Biochemist: The target is a serine hydrolase family protein from Sinorhizobium, possibly just one domain of it: MAKTLIVPGLFGSGEGHWQRHWLADHLGAAIVEQEDWNRPTLARWRAALEAEIARHETVDLVAHSLGSVLVAALADRALAKRVRSALLVAPCDLDETERLHPGAIDFGVMPNLVLPFPSLIVGSLNDPYMPFDRLKPLSGTWGSGLVDLGHAGHINVASGFGRWAHGYDLLKVLNGMGRLKPQAPATRKNPGSLSVVDTDTRQTLPQLPSSRPEGVKSSSPR

The starting binder is a 117-residue nanobody: QVQLVESGGGLVQAGGSLRLSCAASGIDLSDSIVAWYRQDPGKQRALVARISNYGSTLYDDSVKGRFTISRDNAKNTVHLQMNSLKPEDTAVYYCNALDFKLVKIYWGQGTQVTVSS

The predicted pose of the binder on its target:
């Protein structure tokens, strides 16, 4: 049974957020904890996400905003093979997020690799964190499906998204996407393909990814 | 009410080409993620290629460079151009569509591809 991991964005997901309802509504759901919700860096946030993924054989990821960008940053990571699917709600544009919250984030550039797991972007036509004309090509870059909820703001409490049961249905459909099967010889795993990778990874994946910080940047001109 | 119909399969010599088509009725494939799967006798279906609703493509490594998935929204069809075919490509090929408006997954009946040495 796949574990559902909730991946919040900048400032976390406070009381009333659909991610908090998701966590309460599903016994098999857990939140990915971050040390500092207010000053995210890619290196720290990806390390925490990967540590949580490593505790489970298979996960579904349910992400919001900067959390969706974080999930996309798994594309070239070894632990991505444990991700069965990812629901990527309202991914933020990193430049727009910097403009709205100067100096708050250190995530480098938008991830630009095809995701090795099935994914669906849930977008909004009037998201202040992501112009739709930038979201459409991003869905192509990531190889994700894209559905929009109309004028849904940032798909958060402020735009009316408390308990969001439709999200549960979207994840179920996404989980119905077939996966690549390994070819008959076990030694012919296809890294980076849609093939299902053998899950005996405890001995090869226990270490946290501390050697690849993309977010090694100071927040100030100094 | 929703149907996916595959066509274009058949017998071909190694090195040859085939073009598979998936025609849909009852759903609009322009709003769907569409994929081709193949199934060897006695095995589970395996993903071959996928095209997202905004046109991005993804291929299994065993077919990359040889197969091309494409979308024709005007005819509500998706195609799989299969070049440089190998005996290992012999399988039943299935079209699959994920429709996020109806929150449903649809499969075609399959079309046989046989590649002779």
């Amino acid at each position: 049974m796949a574990k559902t991991l909730i991946v919040p964005g900048l400032f976390g997901s406070g009381e009333g957020h659909w991610q908090r309802h998701w966590l309460a509504d599903h016994l098999g759901a857990a939140i990915v904890e971050q040390e500092d919700w207010n000053r995210p860096t890619l290196a720290r946030w990806r390390a925490a996400l990967e540590a949580e993924i490593a505790r489970h054989e298979t996960v579904d990821l349910v992400a919001h905003s900067l959390g969706s960008v974080l999930v996309a940053a798994l594309a070239d990571r070894a632990l991505a093979k444990r991700v069965r699917s990812a629901l990527l709600v309202a991914p933020c544009d990193l430049d727009e997020t910097e403009r709205l919250h100067p100096g708050a984030i250190d995530f480098g550039v938008m991830p630009n690799l095809v995701l090795p797991f099935p994914s669906l972007i849930v977008g909004s036509l009037n998201d202040p964190y992501m112009p739709f004309d930038r979201l459409k090509p991003l869905s192509g870059t990531w190889g994700s499906g894209l559905v929009d909820l109309g004028h849904a703001g940032h798909i958060n409490v402020a735009s009316g998204f408390g308990r969001w049961a439709h999200g549960y249905d979207l994840l179920k459909v996404l989980n119905g996407m077939g996966r690549l099967k390994p070819q008959a010889p076990a030694t012919r795993k296809n890294p980076g393909s849609l093939s299902v990778v053998d899950t005996d990874t405890r001995q090869t994946l226990p270490q946290l990814p501390s050697s690849r910080p993309e977010g090694v940047k100071s927040s100030s001109p100094r | 009410q929703v149907q996916l119909v595959e066509s274009g399969g058949g017998l071909v010599q190694a090195g040859g080409s085939l073009r598979l088509s998936c025609a849909a009725s009852g759903i609009d494939l322009s709003d769907s993620i569409v994929a081709w799967y193949r199934q060897d006798p006695g095995k589970q279906r395996a993903l071959v290629a996928r095209i997202s609703n905004y046109g991005s493509t993804l291929y299994d490594d065993s077919v990359k460079g040889r197969f091309t998935i494409s979308r024709d929204n005007a005819k509500n069809t998706v195609h799989l151009q299969m070049n440089s075919l190998k005996p290992e490509d012999t399988a039943v090929y299935y079209c699959n569509a994920l429709d996020f408006k109806l929150v449903k997954i649809y499969w075609g009946q399959g079309t046989q591809v046989t590649v002779s040495s």

Where does it sit?

Structural biologist: Against the target's strand at G145 to V147, its helix around V173, and the loop beginning at M177. The nanobody's CDR2 meets the strand and CDR3 covers the helix. Numbering runs sequentially along each chain, without an antibody scheme. The structures are computed, so every effect on binding is a prediction rather than a measurement.

Biochemist: Would you expect the nanobody mutation L58->F to destabilise the complex?

Structural biologist: Yes, it is likely much destabilised. L58, in CDR2, only grazes target V114, and the mutant cannot be placed reliably, so the contacts leave the loss unexplained. The starting design remains our baseline.

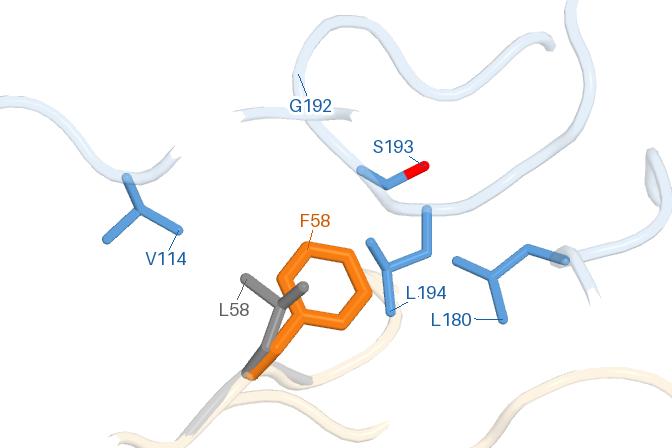
L58->F overlaid on the earlier pose, with the old side chain gray, the new one orange, and target residues including V114 and L180 blue. Each close-up shows one of several predicted models, with close polar atoms joined by dashes; the text follows the consensus of the predictions, so the two can differ.

Biochemist: Does the I33->Q mutant bind less well than the baseline?

Structural biologist: Yes, less well in the prediction, with no dependable pose. I33, in CDR1, rests against target G145 and M177, where a polar amide probably fits less comfortably than a hydrocarbon.

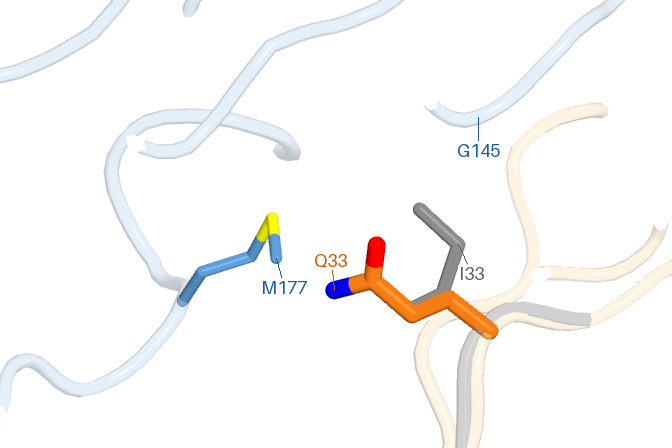
I33->Q overlaid on the earlier pose, beside target G145 and M177.

Biochemist: Is S52->T a stronger or weaker binder than the baseline?

Structural biologist: Predicted to be far stronger. S52, in CDR2, has no consistent partner, whereas threonine lies against target S144 and G145. Its extra methyl group may fill a gap beside the strand. The nanobody shifts, and its framework L47 picks up target R179. This mutant becomes the baseline.

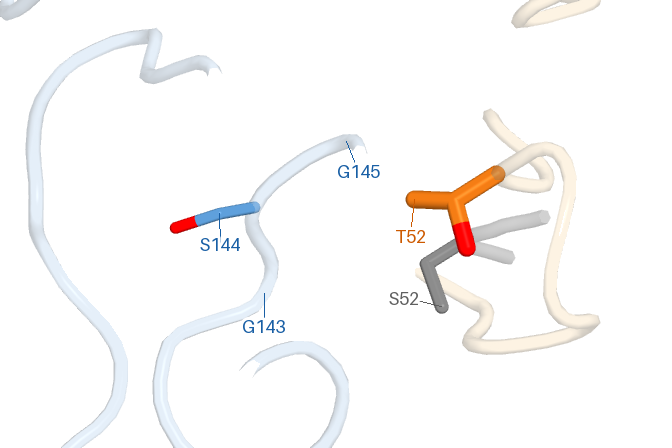
S52->T with target G143, S144 and G145.

Biochemist: Suppose I drop L58->F on this new baseline from the panel. Would I miss a better binder?

Structural biologist: No, drop it; predicted binding declines sharply. L58 now sits against target L180, and with phenylalanine no clear pose emerges. The rigid ring may fit this spot poorly.

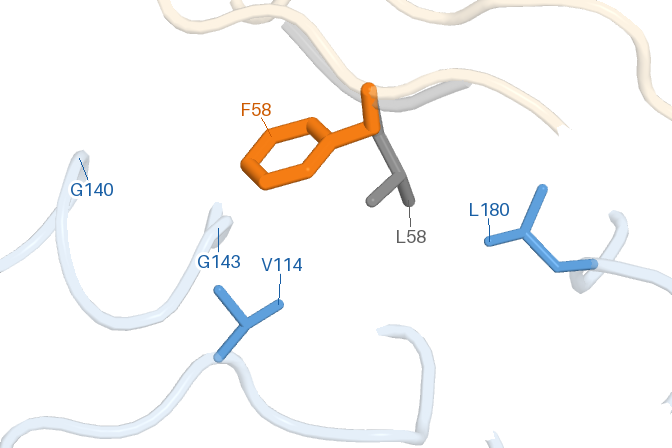
L58->F overlaid on the earlier pose, near target V114, G143 and L180.

Biochemist: Should I expect Y54->K to leave binding intact, or change it?

Structural biologist: Expect a large change for the worse. Y54, in CDR2, leans on target K136 and L146, while the mutant has no reliable placement. Lysine gives up a broad aromatic surface and may bring like charges together.

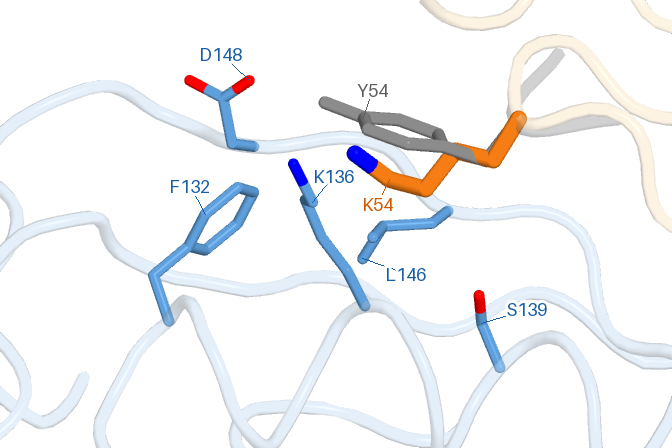
Y54->K overlaid on the earlier pose, near target K136 and L146.

Biochemist: Would you expect Y59->I to destabilise the complex?

Structural biologist: Yes, it is likely destabilised. Either side chain at this CDR2 position merely brushes target L180. The pose moves, but the contacts offer no clear cause.

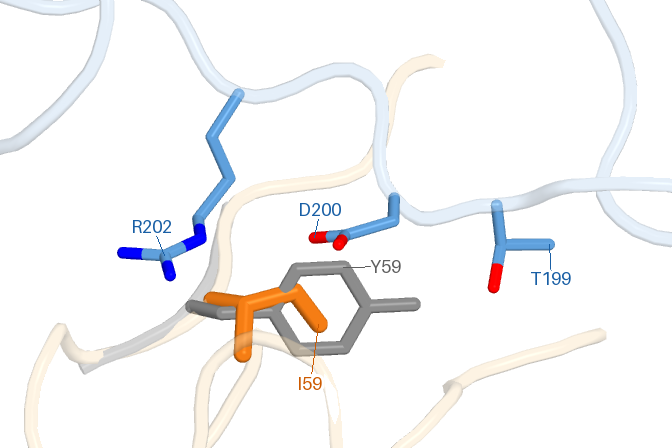
Y59->I with target T199, D200 and R202.

Biochemist: Does S56->A bind less well than the baseline?

Structural biologist: No, it is predicted to bind better. S56, in CDR2, hydrogen-bonds to the backbone of target G140; alanine just skims G140 and G143 as the pose adjusts. Perhaps that bond fails to repay the cost of stripping water from the hydroxyl. A56 joins T52 in the baseline.

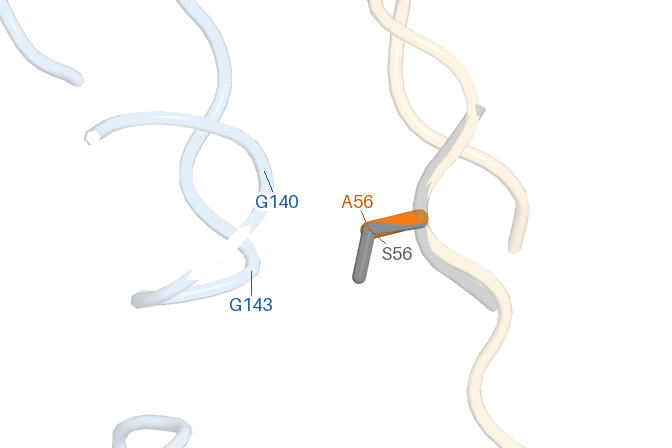
S56->A with target G140 and G143.

Biochemist: With both in place, is L58->F stronger or weaker than the baseline?

Structural biologist: Weaker, as modelled. The ring trades leucine's contact with target L180 for V114 and G143. The nanobody moves, and its framework Y37 loses a hydrogen bond to the backbone of target G178. Accommodating the ring seems to loosen the hold on that loop.

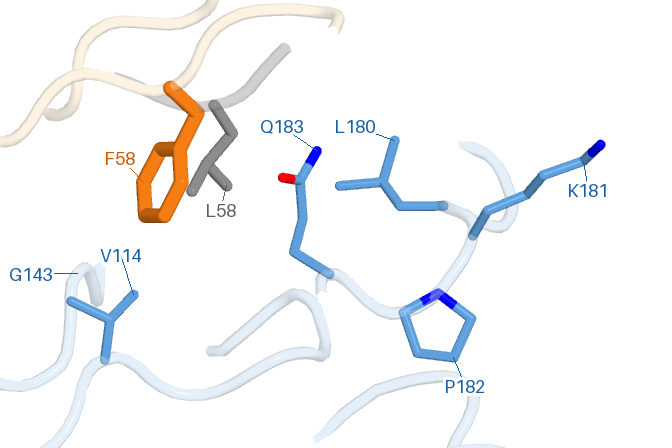
L58->F with target V114, G143 and L180.

Biochemist: If I drop F100->L/V103->A, would I miss a better binder?

Structural biologist: Yes, keep it; predicted binding improves. In CDR3, position 100 switches from target L120 to V147, while position 103 keeps target D169 but releases L170 and V173. The pose shifts, with binder L98 gaining target G176 and binder I105 easing off V173 and G176. Smaller side chains may let the loop settle better, though neither mutation can be credited alone. Both enter the baseline.

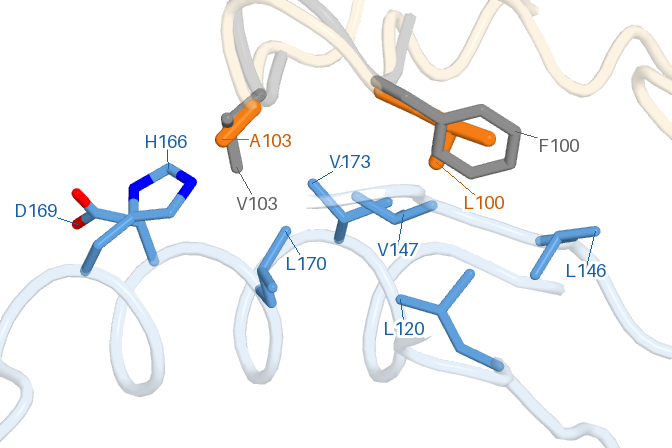
F100->L/V103->A with target L120, V147, D169, L170 and V173.

Biochemist: Should I expect A56->V to leave binding intact, or change it?

Structural biologist: Expect a change for the worse. A56 now nestles against target G143, whereas valine meets G140 in a shifted pose. With serine also behind alanine, this spot seems to suit something both small and nonpolar.

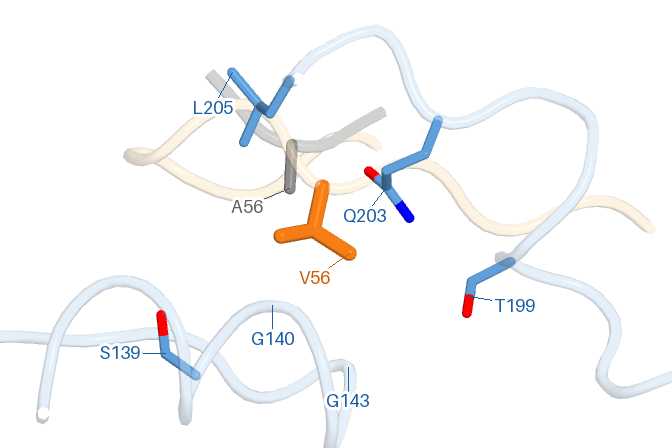
A56->V with target S139, G140 and G143.

Biochemist: Would you expect R50->S/Y54->H to destabilise the complex?

Structural biologist: Yes, the predicted destabilisation is large. R50, in CDR2, lies along target M177 and hydrogen-bonds to the G178 backbone; serine scarcely reaches M177 and L180. The nanobody docks differently, with H54 keeping target L146, exchanging K136 for F132 and V147, and hydrogen-bonding to D148. Those new contacts apparently cannot compensate, but the two mutations' effects are entangled.

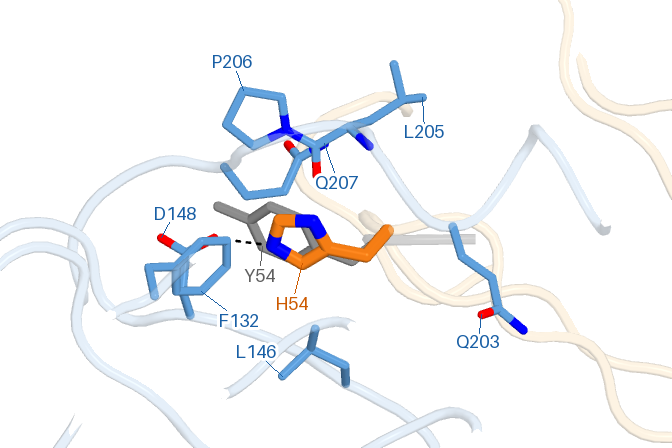
Y54->H with target F132, L146 and D148.

Biochemist: Does N53->L/L100->Y bind less well than the baseline?

Structural biologist: Yes, far less well by prediction, and without a trustworthy pose. N53, in CDR2, hydrogen-bonds to the backbone of target L146, which a leucine side chain cannot do. Tyrosine might also crowd the place where L100 meets target V147. Either or both could be responsible.

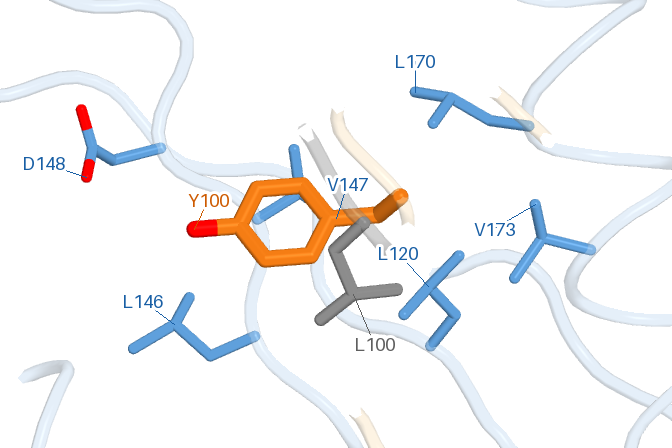
L100->Y overlaid on the earlier pose, near target L120 and V147.

Biochemist: Is Y54->K stronger or weaker on the present baseline?

Structural biologist: Much weaker, as computed. Lysine keeps target L146 but loses K136, consistent with charge repulsion or a missing ring. As the nanobody shifts, its L100 gains target L120 and its I105 gains G176, but its L47, L58 and L98 lose target G178, L180 and G176, respectively.

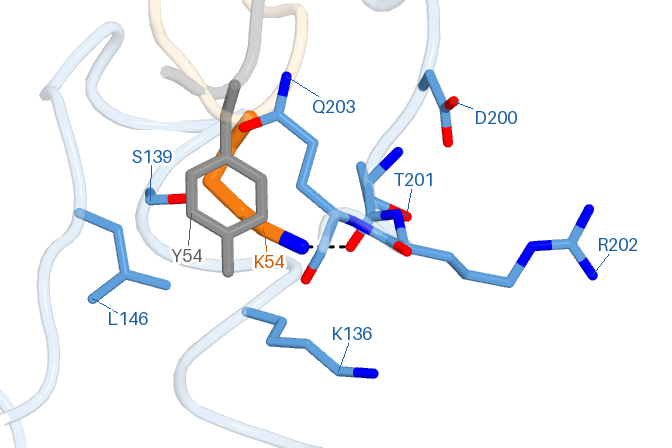
Y54->K with target K136, S139 and L146.

Biochemist: Would leaving out Y54->N/L100->Y mean missing a better binder?

Structural biologist: No, predicted binding falls steeply, and the placement is uncertain. Asparagine is probably too short to span target K136 and L146 as Y54 does, while Y100 adds bulk where leucine meets target V147. Neither mutation appears alone, so I cannot divide the loss between them.

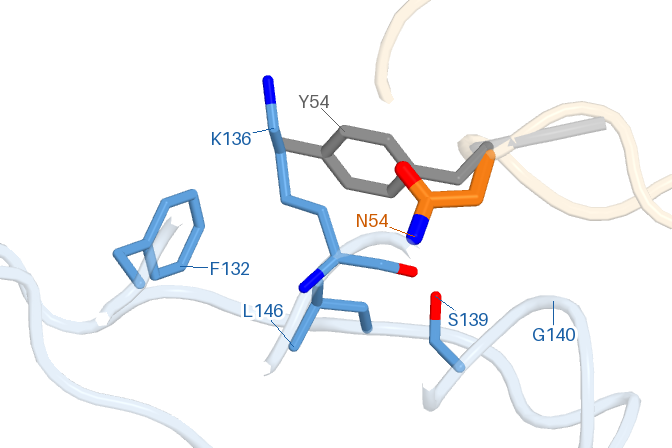
Y54->N overlaid on the earlier pose, near target K136 and L146.

Biochemist: Should I expect I105->L to leave binding intact, or change it?

Structural biologist: The predicted change is for the worse. I105, in CDR3, lightly touches target K172, V173 and G176; leucine presses against G176 and Q207. The pose shifts, and binder L47, T52 and L98 lose target G178, G145 and G176, respectively. A local gain seems to cost packing elsewhere.

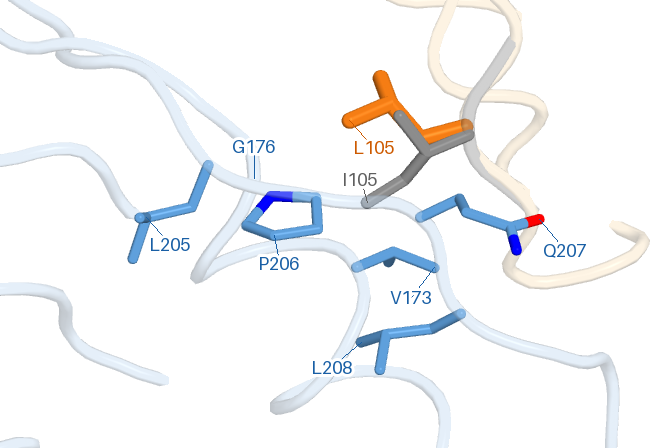
I105->L with target V173, G176 and Q207.

Biochemist: Would you expect R50->Y to destabilise the complex?

Structural biologist: Yes, severely, according to the prediction. Tyrosine still contacts target M177, but arginine's hydrogen bond to the G178 backbone is gone and the nanobody takes a different pose. Covering the methionine appears insufficient.

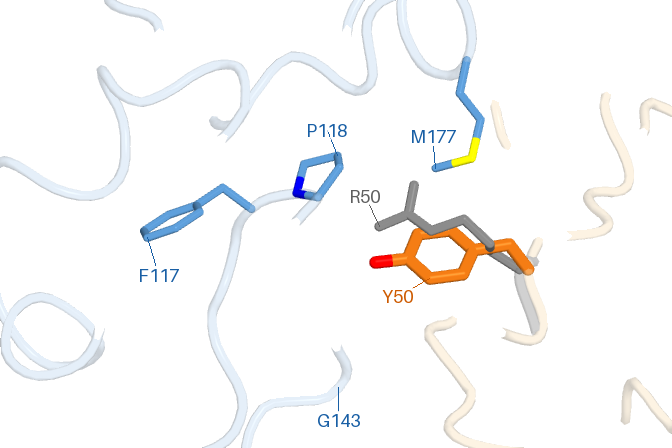
R50->Y with target F117, P118, G143 and M177.

Biochemist: Does R50->H bind less well than the baseline?

Structural biologist: Yes, modelled binding is far weaker. Histidine also keeps target M177 in a different pose, without the bond to G178. It can donate hydrogen bonds, but probably lacks arginine's reach.

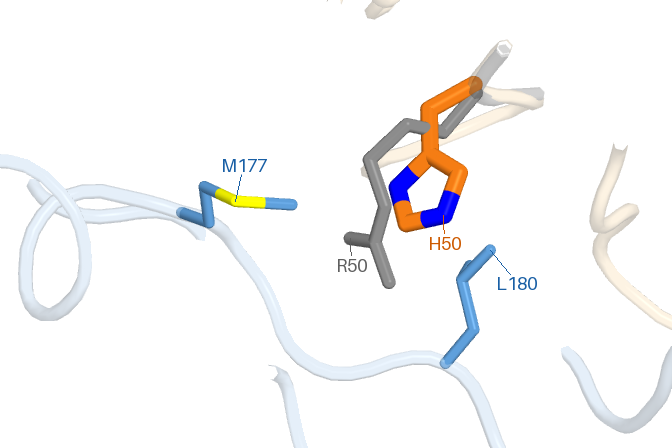
R50->H with target M177 and L180.

Biochemist: Is R50->I a stronger or weaker binder than the baseline?

Structural biologist: Predicted to be much weaker, with no settled pose. Isoleucine could offer hydrocarbon to target M177, as arginine's stem does, but its side chain cannot hydrogen-bond to G178, which may explain the loss.

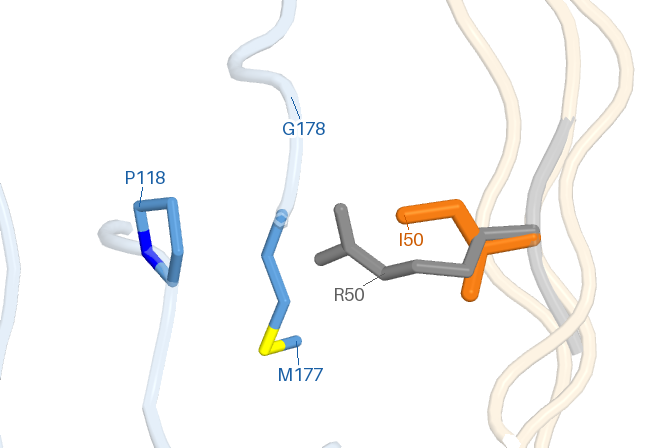
R50->I overlaid on the earlier pose, near target P118, M177 and G178.

Biochemist: Which design comes out best overall?

Structural biologist: The one carrying S52->T/S56->A/F100->L/V103->A, which has a confidently modelled interface and is predicted to bind far better than the start. Its sequence is: QVQLVESGGGLVQAGGSLRLSCAASGIDLSDSIVAWYRQDPGKQRALVARITNYGATLYDDSVKGRFTISRDNAKNTVHLQMNSLKPEDTAVYYCNALDLKLAKIYWGQGTQVTVSS

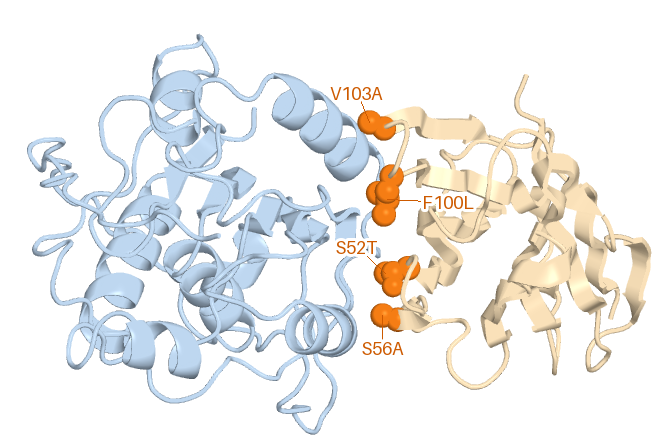
The final complex, with the target pale blue, the binder pale orange, and side chains that differ from the start as orange spheres.

Biochemist: So what does this target want from a binder?

Structural biologist: The predictions favor hydrogen bonds to its backbone, surrounded by closely fitted packing. Binder Y37 and R50 bond to target G178, and binder N53 to target L146. Hydrophobic I33 and L98 cover target M177, while L47 and L58 meet target L180. At the edge, framework D60 and D61 touch target L180 and Q183, though no mutant tests them.

In CDR2, the preference is for long, hydrogen-bonding arginine at 50, compact threonine at 52, aromatic tyrosine at 54 and small, nonpolar alanine at 56. In CDR3, it is for the smaller pairing of L100 and A103, against target V147 and D169.

The predictions argue against replacing R50, or putting glutamine at 33, lysine at 54, valine at 56, phenylalanine at 58 or isoleucine at 59. Even leucine for isoleucine at 105 is disfavored, so weigh each new contact against what the rest of the interface gives up.